The target is an IS110 family transposase from Lactobacillaceae.

Target sequence: MNLYLGIDVGKNKLDFCALDSDQRCCFQGETTNDLNGAIKIKQTVLTETQTHHYEKITAGMEATSVYNFHPMTFLAEDSELQALGLSVITINPYTSHHFSQLFNDGKTDAIDAKQLADLLRVETTRNLQSNF

Starting binder sequence: NRQEEMYSLFRQIEELVEEFQKKGFSDESKKKAEEVLAELRANYGRRTSIKTIKRFLKQLKAILAQ

The two are predicted to dock like this:
């Protein structure tokens, strides 16, 4: 059983959603894009892992702006998350927009956190290489 | 502490990028800034040093001063 954490990064806001290997929503929420917000995402993952065991935890966000630098670096470097086997990847904006269009009516809507999590889940079945 | 300092440094980088997006900066200066940000993004890793982030911040400030 794996956990897939999608994070939709804005200047002032982080939306997040975690799906398991069976596409069940394990948790979701929103927080500020600052240190307290990154800590909230970390604590939410830690709380989830107290009640469920995950062999891999993959977090992902689009590589679209400078506003992802802090949350991405925070999650990638955290020793408690590393001990759980959490890895962080960047998602190509073309891939995420294409994925969003397949599951929406084809409008220019931005991919949301749940869709990012689902993209991470589907790409794992296609030999996705997680690196950070 | 490290977490607070890292957040502060990334916030400063964000503010500089916003300055580069303002009217009045050349396309060449914006391109140079984008190259620094691409290098910063390529250096994501465990234990990113504060010294490394400060170096990127200094590079961005130097471009903005031109």
């Amino acid at each position: 059983m794996n956990l897939y954490l999608g994070i939709d990064v804005g200047k002032n806001k982080l939306d997040f959603c975690a799906l398991d290997s069976d596409q069940r929503c394990c948790f979701q929420g929103e927080t500020t894009n600052d240190l307290n917000g990154a800590i909230k995402i970390k604590q939410t993952v830690l709380t989830e892992t107290q009640t469920h065991h995950y062999e891999k935890i993959t977090a992902g966000m689009e590589a679209t702006s400078v506003y992802n630098f802090h949350p991405m670096t925070f999650l990638a470097e955290d020793s408690e998350l590393q001990a759980l086997g959490l890895s962080v990847i960047t998602i190509n904006p073309y891939t995420s927009h294409h994925f969003s269009q397949l599951f929406n009516d084809g409008k220019t809507d931005a991919i949301d956190a749940k869709q990012l999590a689902d993209l991470l889940r589907v790409e794992t079945t296609r030999n996705l290489q997680s690196n950070f | 502490n490290r977490q607070e300092e890292m957040y502060s440094l990334f916030r400063q980088i964000e503010e500089l990028v916003e300055e580069f997006q303002k009217k009045g900066f050349s396309d060449e200066s914006k391109k140079k800034a984008e190259e620094v940000l691409a290098e910063l993004r390529a250096n994501y890793g465990r234990r990113t040093s504060i010294k490394t982030i400060k170096r990127f911040l200094k590079q961005l400030k130097a471009i903005l001063a031109q």

All structures and binding effects described here come from computational prediction, and none has been measured.

The first design makes two substitutions in a binder loop, Y44W and T48K. Y44 hydrogen-bonds to target N68 and rests against F69, M72 and F132, while T48 grazes target E77. Predicted affinity is essentially unchanged, and the starting binder remains the template. W44 keeps target M72 and F132 but exchanges N68 and F69 for packing and a hydrogen bond at T73, which may be an even trade. K48 stays peripheral.

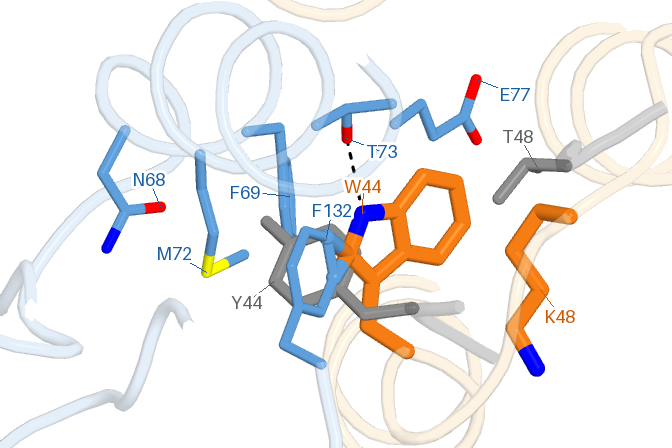
Binder Y44W and T48K with target N68, F69, M72, T73, E77 and F132, showing old side chains in gray, new ones in orange and target residues in blue. Each close-up shows one of several predicted models, with close polar atoms joined by dashes; some don't hold up in repeat predictions, and the text doesn't count them.

The second design combines Q3P, R47N and T52I. In the binder, Q3 of helix 1 lies against target L35 and F74, loop residue R47 brushes target E77, and T52 of helix 3 has no persistent target contact. Computed binding goes up, and this design becomes the template. P3 retains only target F74, and the other two positions gain nothing, so the contacts do not explain the improvement.

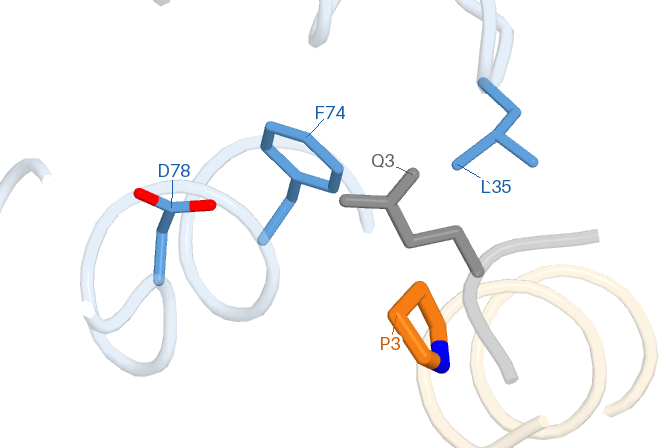
Binder Q3P with target L35, F74 and D78.

Y7Q and E34T follow. Binder Y7, in helix 1, sits against target D34, L35 and H70, whereas binder E34, in helix 2, is off the interface. The result is a predicted loss. Q7 reaches the same three residues and adds a hydrogen bond to the L35 backbone, which may not make up for the broad surface of an aromatic ring. E34T could also contribute.

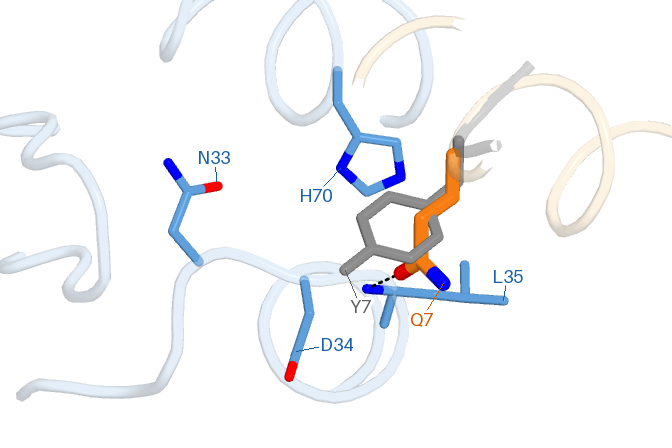
Binder Y7Q with target N33, D34, L35 and H70.

The next design carries G45T and R55Q. Binder G45 lies in the loop, lightly touching target N131 and F132, and binder R55, in helix 3, has no regular target partner. Predicted affinity increases, and both substitutions enter the template. T45 only skims target F132, but neighboring binder R46 now packs against target A76. Replacing a flexible glycine may steady the loop, although its effect is not separated from that of R55Q.

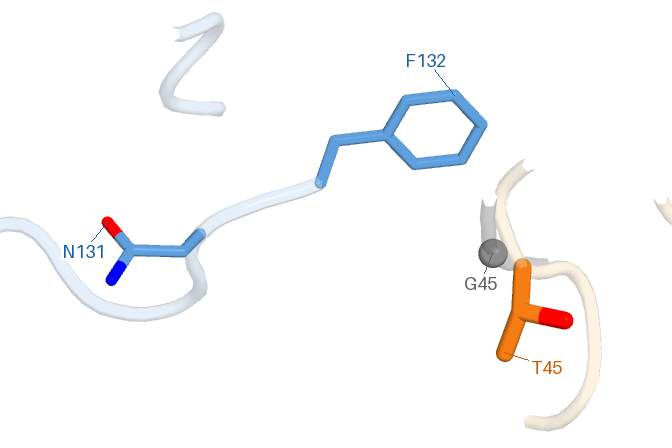
Binder G45T with target N131 and F132.

F56L and Q59Y both alter binder helix 3, at positions without lasting target contact. By the model, this design is much less likely to bind. It cannot be placed reliably on the target, so its contacts are unknown. An indirect effect on how the binder's helices pack together is plausible.

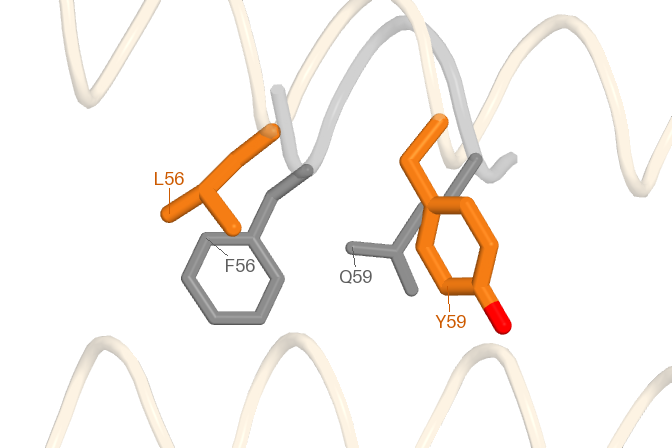
Binder F56L and Q59Y, with no target residue near enough to draw.

Another design pairs F56L with E18D. Binder E18, in helix 1, forms a salt bridge with target K11 and a hydrogen bond with Y67, while binder F56 is outside the interface. Computed binding goes down. The shorter D18 preserves both interactions and L56 makes none, so the cost may lie in the binder's internal packing at position 56.

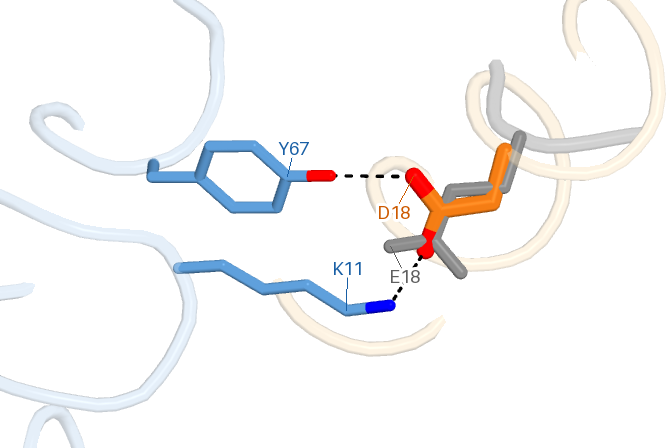
Binder E18D with target K11 and Y67.

M6R, S49A and Q59Y are then made together. Binder M6, in helix 1, grazes target T73, and neither S49 in the loop nor Q59 engages the target. The predicted loss is large. R6 settles against target E77, and the salt bridge from binder R2 to E77 disappears. The new arginine may displace an existing charge partner, though the other substitutions could share responsibility.

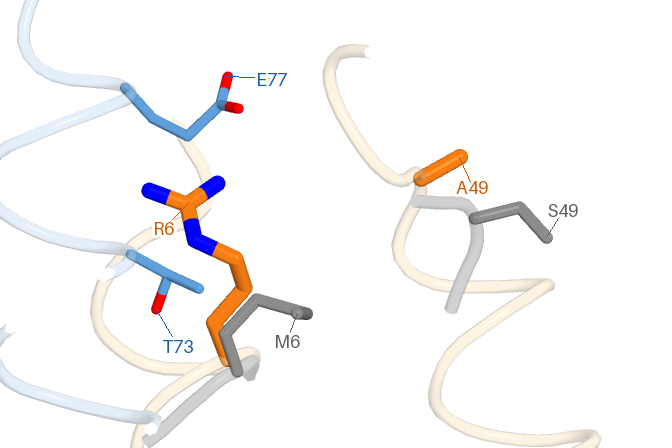
Binder M6R and S49A with target T73 and E77.

The eighth design introduces L40E, T45M and R46H. Binder L40, in helix 2, contacts target F69; in the loop, T45 brushes target F132 and R46 lies against A76 and F132. The design is predicted to bind much worse, and no dependable bound arrangement emerges. Placing a carboxylate against the nonpolar F69 ring is a likely penalty, but the loop changes cannot be excluded.

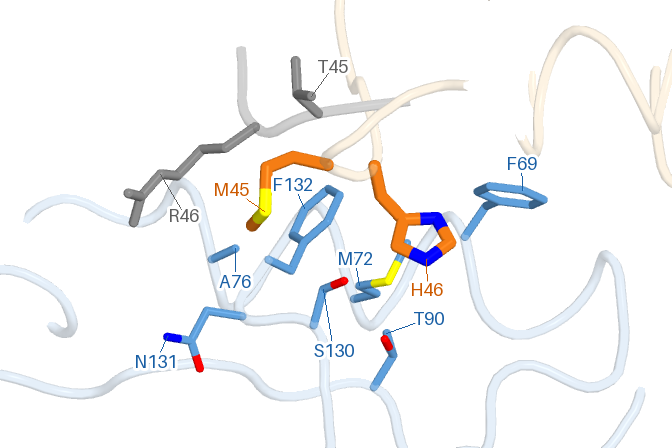
Binder R46H and T45M, overlaid on the earlier design's pose, with target residues including M72, A76, N131 and F132.

M6R is next combined with T48Q. Both original binder residues are marginal to the interface, M6 at target T73 and T48 at target E77. Predicted affinity decreases sharply. R6 takes over the E77 salt bridge from binder R2. Binder Y44 also turns to hydrogen-bond with E77, leaving target F69 and M72, and binder R46 bonds to the target A76 backbone. Both R6 designs lose the R2 bridge, suggesting that an arginine here disrupts more than it adds.

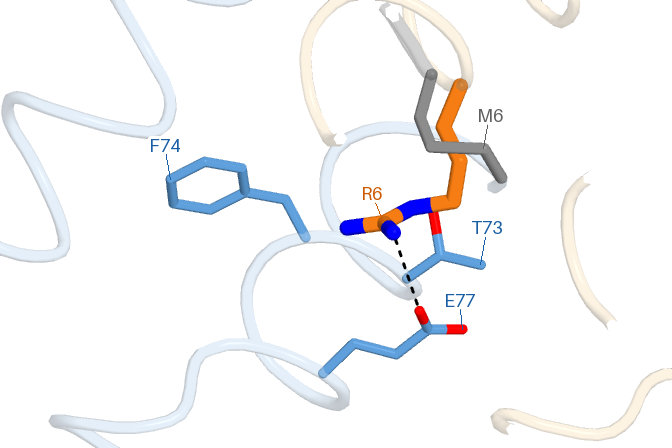
Binder M6R with target T73, F74 and E77.

The tenth design makes R41A alongside two reversions, P3Q and N47R. Binder R41, in helix 2, hydrogen-bonds to the target S65 backbone and leans on F69. Binder P3 contacts target F74, and N47 has a backbone hydrogen bond to target E77. Computed binding falls steeply, leaving no trustworthy model of the complex. Alanine offers neither arginine's reach nor its hydrogen bonding, which may compound any cost of the reversions.

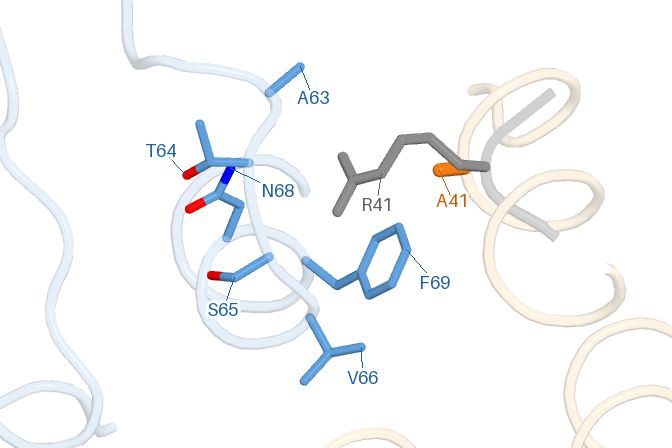
Binder R41A with target A63, T64, S65, V66, N68 and F69.

Y7L and F10L replace two aromatic residues of binder helix 1. Y7 covers target D34, L35 and H70, and F10 covers target F69, H70 and T73. A large predicted loss follows. L7 shifts to target H70, T73 and F74, while L10 gives up H70. Farther along the helix, binder P3 loses target F74 and binder E18 loses its salt bridge. The smaller leucines apparently seat the whole helix differently.

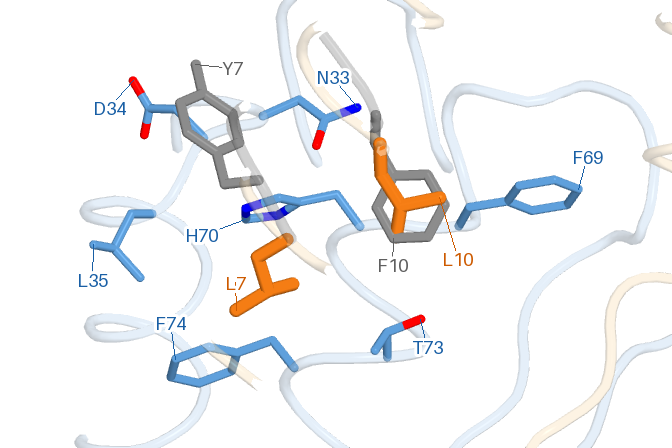
Binder Y7L and F10L with target N33, D34, L35, F69, H70, T73 and F74.

R2S and E14A exchange two charged residues on the same helix. Binder R2 pairs with target E77, and E14 lies along target V66 and Y67. The model makes this design far less likely to bind. S2 has no stable partner, while A14 still meets V66 and Y67. Some contacts appear elsewhere, but binder L37, R41 and Y44 lose theirs with target V66, S65 and F69, respectively. The missing salt bridge and the reduced bulk at position 14 may both matter.

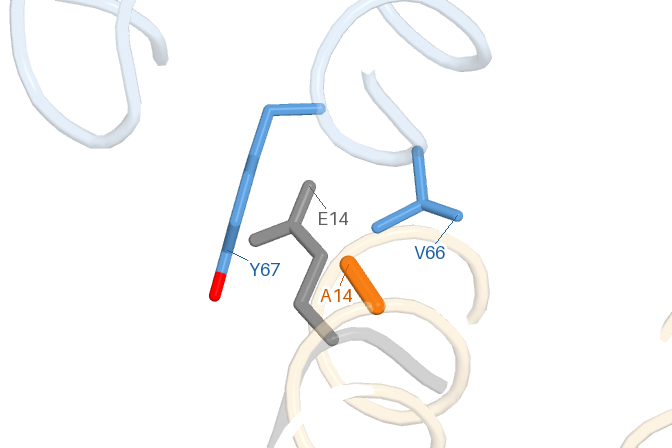
Binder E14A with target V66 and Y67.

In the thirteenth design, F10L accompanies R46V. Binder F10 nestles among target F69, H70 and T73, and R46 extends to target A76 and F132. Predicted affinity drops greatly, and the binder's placement is too uncertain to assign contacts. Smaller side chains could weaken packing at both sites, but their shares are unresolved.

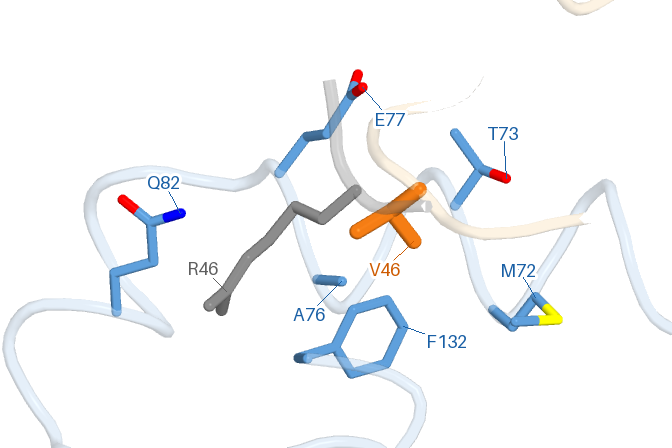
Binder R46V with target M72, T73, A76, E77, Q82 and F132.

F10L with L40F swaps the side chains of two binder residues that both touch target F69, with F10 also meeting H70 and T73. Computed binding goes down markedly. Both new residues reach F69, but L10 loses target T73, and binder P3 and N47 lose their holds on target F74 and E77. A ring on helix 2 seems unable to stand in for the one on helix 1.

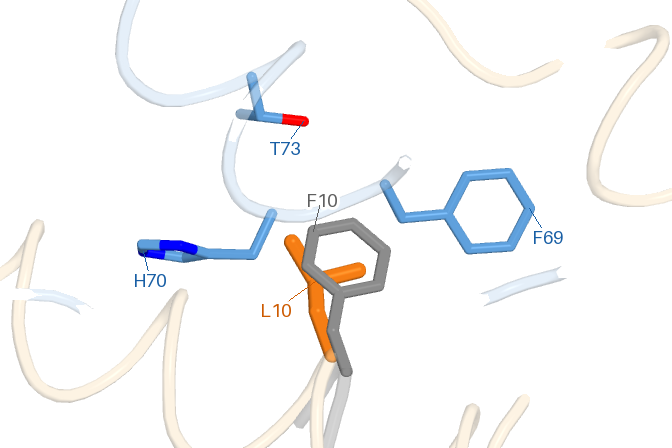
Binder F10L with target F69, H70 and T73.

E4K and E18P both fall in binder helix 1, where E4 contacts target L35 and E18 bonds to target K11 and Y67. The design is predicted to bind far worse. K4 only grazes L35, and P18 loses both partners. Proline has no charge to offer the lysine and probably distorts the helix this far from its first turn; the charge reversal at position 4 may add to the cost.

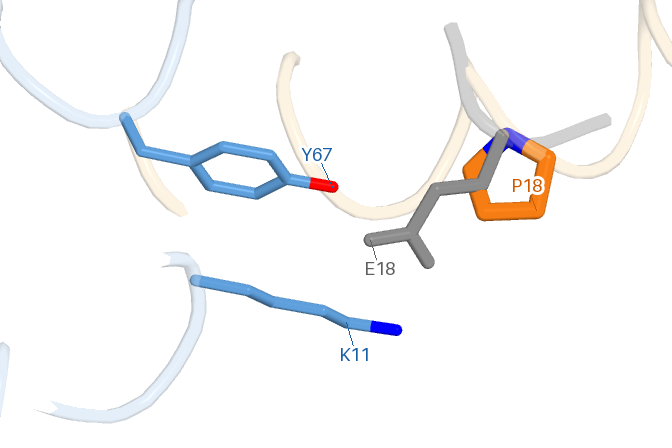
Binder E18P with target K11 and Y67.

The sixteenth design brings together E18D and T48Q. Binder E18 holds target K11 and Y67, and T48 sits at the fringe of target E77. This yields a predicted gain, and the template takes on both substitutions. D18 keeps the salt bridge and hydrogen bond and Q48 stays marginal, so the contacts leave the gain unexplained. The earlier predicted losses with these substitutions more likely reflect their companions, F56L and M6R.

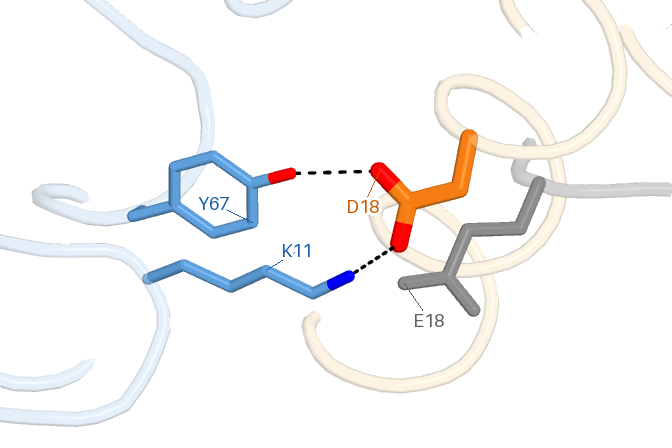
Binder E18D beside target K11 and Y67.

Y44V is then made with F56L and Q59Y. In the template, binder Y44 spans target F69, M72, T73 and F132 and hydrogen-bonds to T73, while the two helix 3 residues lie off the interface. Predicted affinity decreases substantially. V44 reaches only F69 and M72, and binder R46 and N47 lose target F132 and E77, respectively. Valine is probably too small to anchor the loop, although every design containing F56L or Q59Y shows a predicted loss.

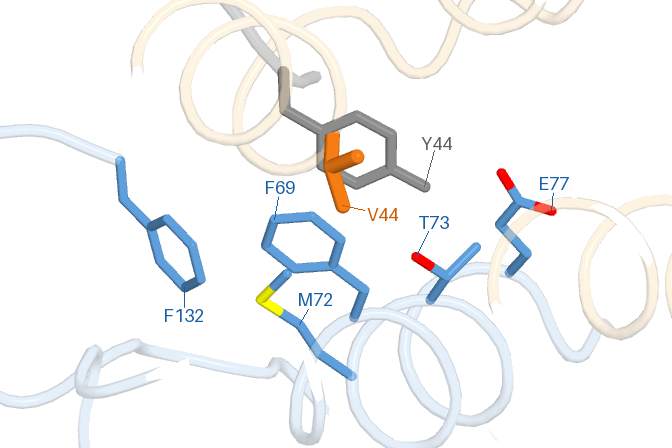
Binder Y44V with target F69, M72, T73, E77 and F132.

The best design overall is the sixteenth, which carries Q3P, E18D, G45T, R47N, T48Q, T52I and R55Q. Its interface is modelled with confidence, and it is predicted to bind far better than the starting binder.

Final binder sequence: NRPEEMYSLFRQIEELVDEFQKKGFSDESKKKAEEVLAELRANYTRNQSIKIIKQFLKQLKAILAQ

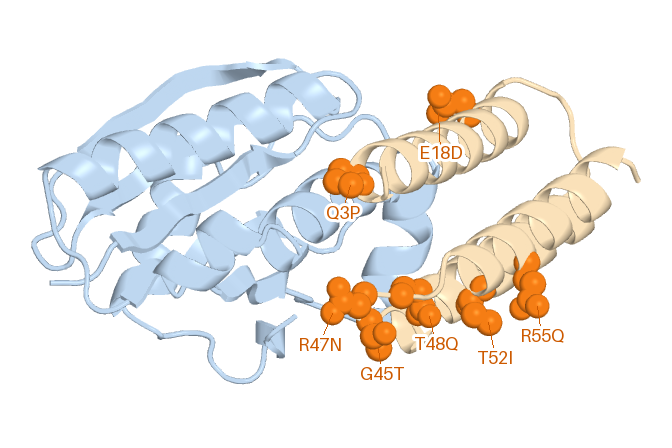
The whole final complex, with the target pale blue, the binder pale orange and side chains that differ from the start as orange spheres.

For this target, the predictions favor large, mostly aromatic side chains over the surface around F69, H70 and T73. Binder Y7 covers target L35 and H70, F10 and L40 meet target F69, and Y44 extends to target M72 and F132, where tryptophan appears tolerated. Polar anchors surround this core: binder R2 for target E77, an acidic residue at binder position 18 for target K11 and Y67, and binder R41 for the target S65 backbone and N68. Binder E14, V17 and L37 supply packing around target V66, and the long binder R46 reaches target A76 and F132.

The predicted gains come from grouped substitutions that are peripheral or conservative and leave the core side chains in place. With the caution that no substitution is tested alone, the predictions disfavor shrinking the binder's aromatics, removing its polar anchors, and introducing arginine at position 6, proline at 18 or glutamate at 40. They also disfavor F56L and Q59Y, even though those binder positions lie outside the interface.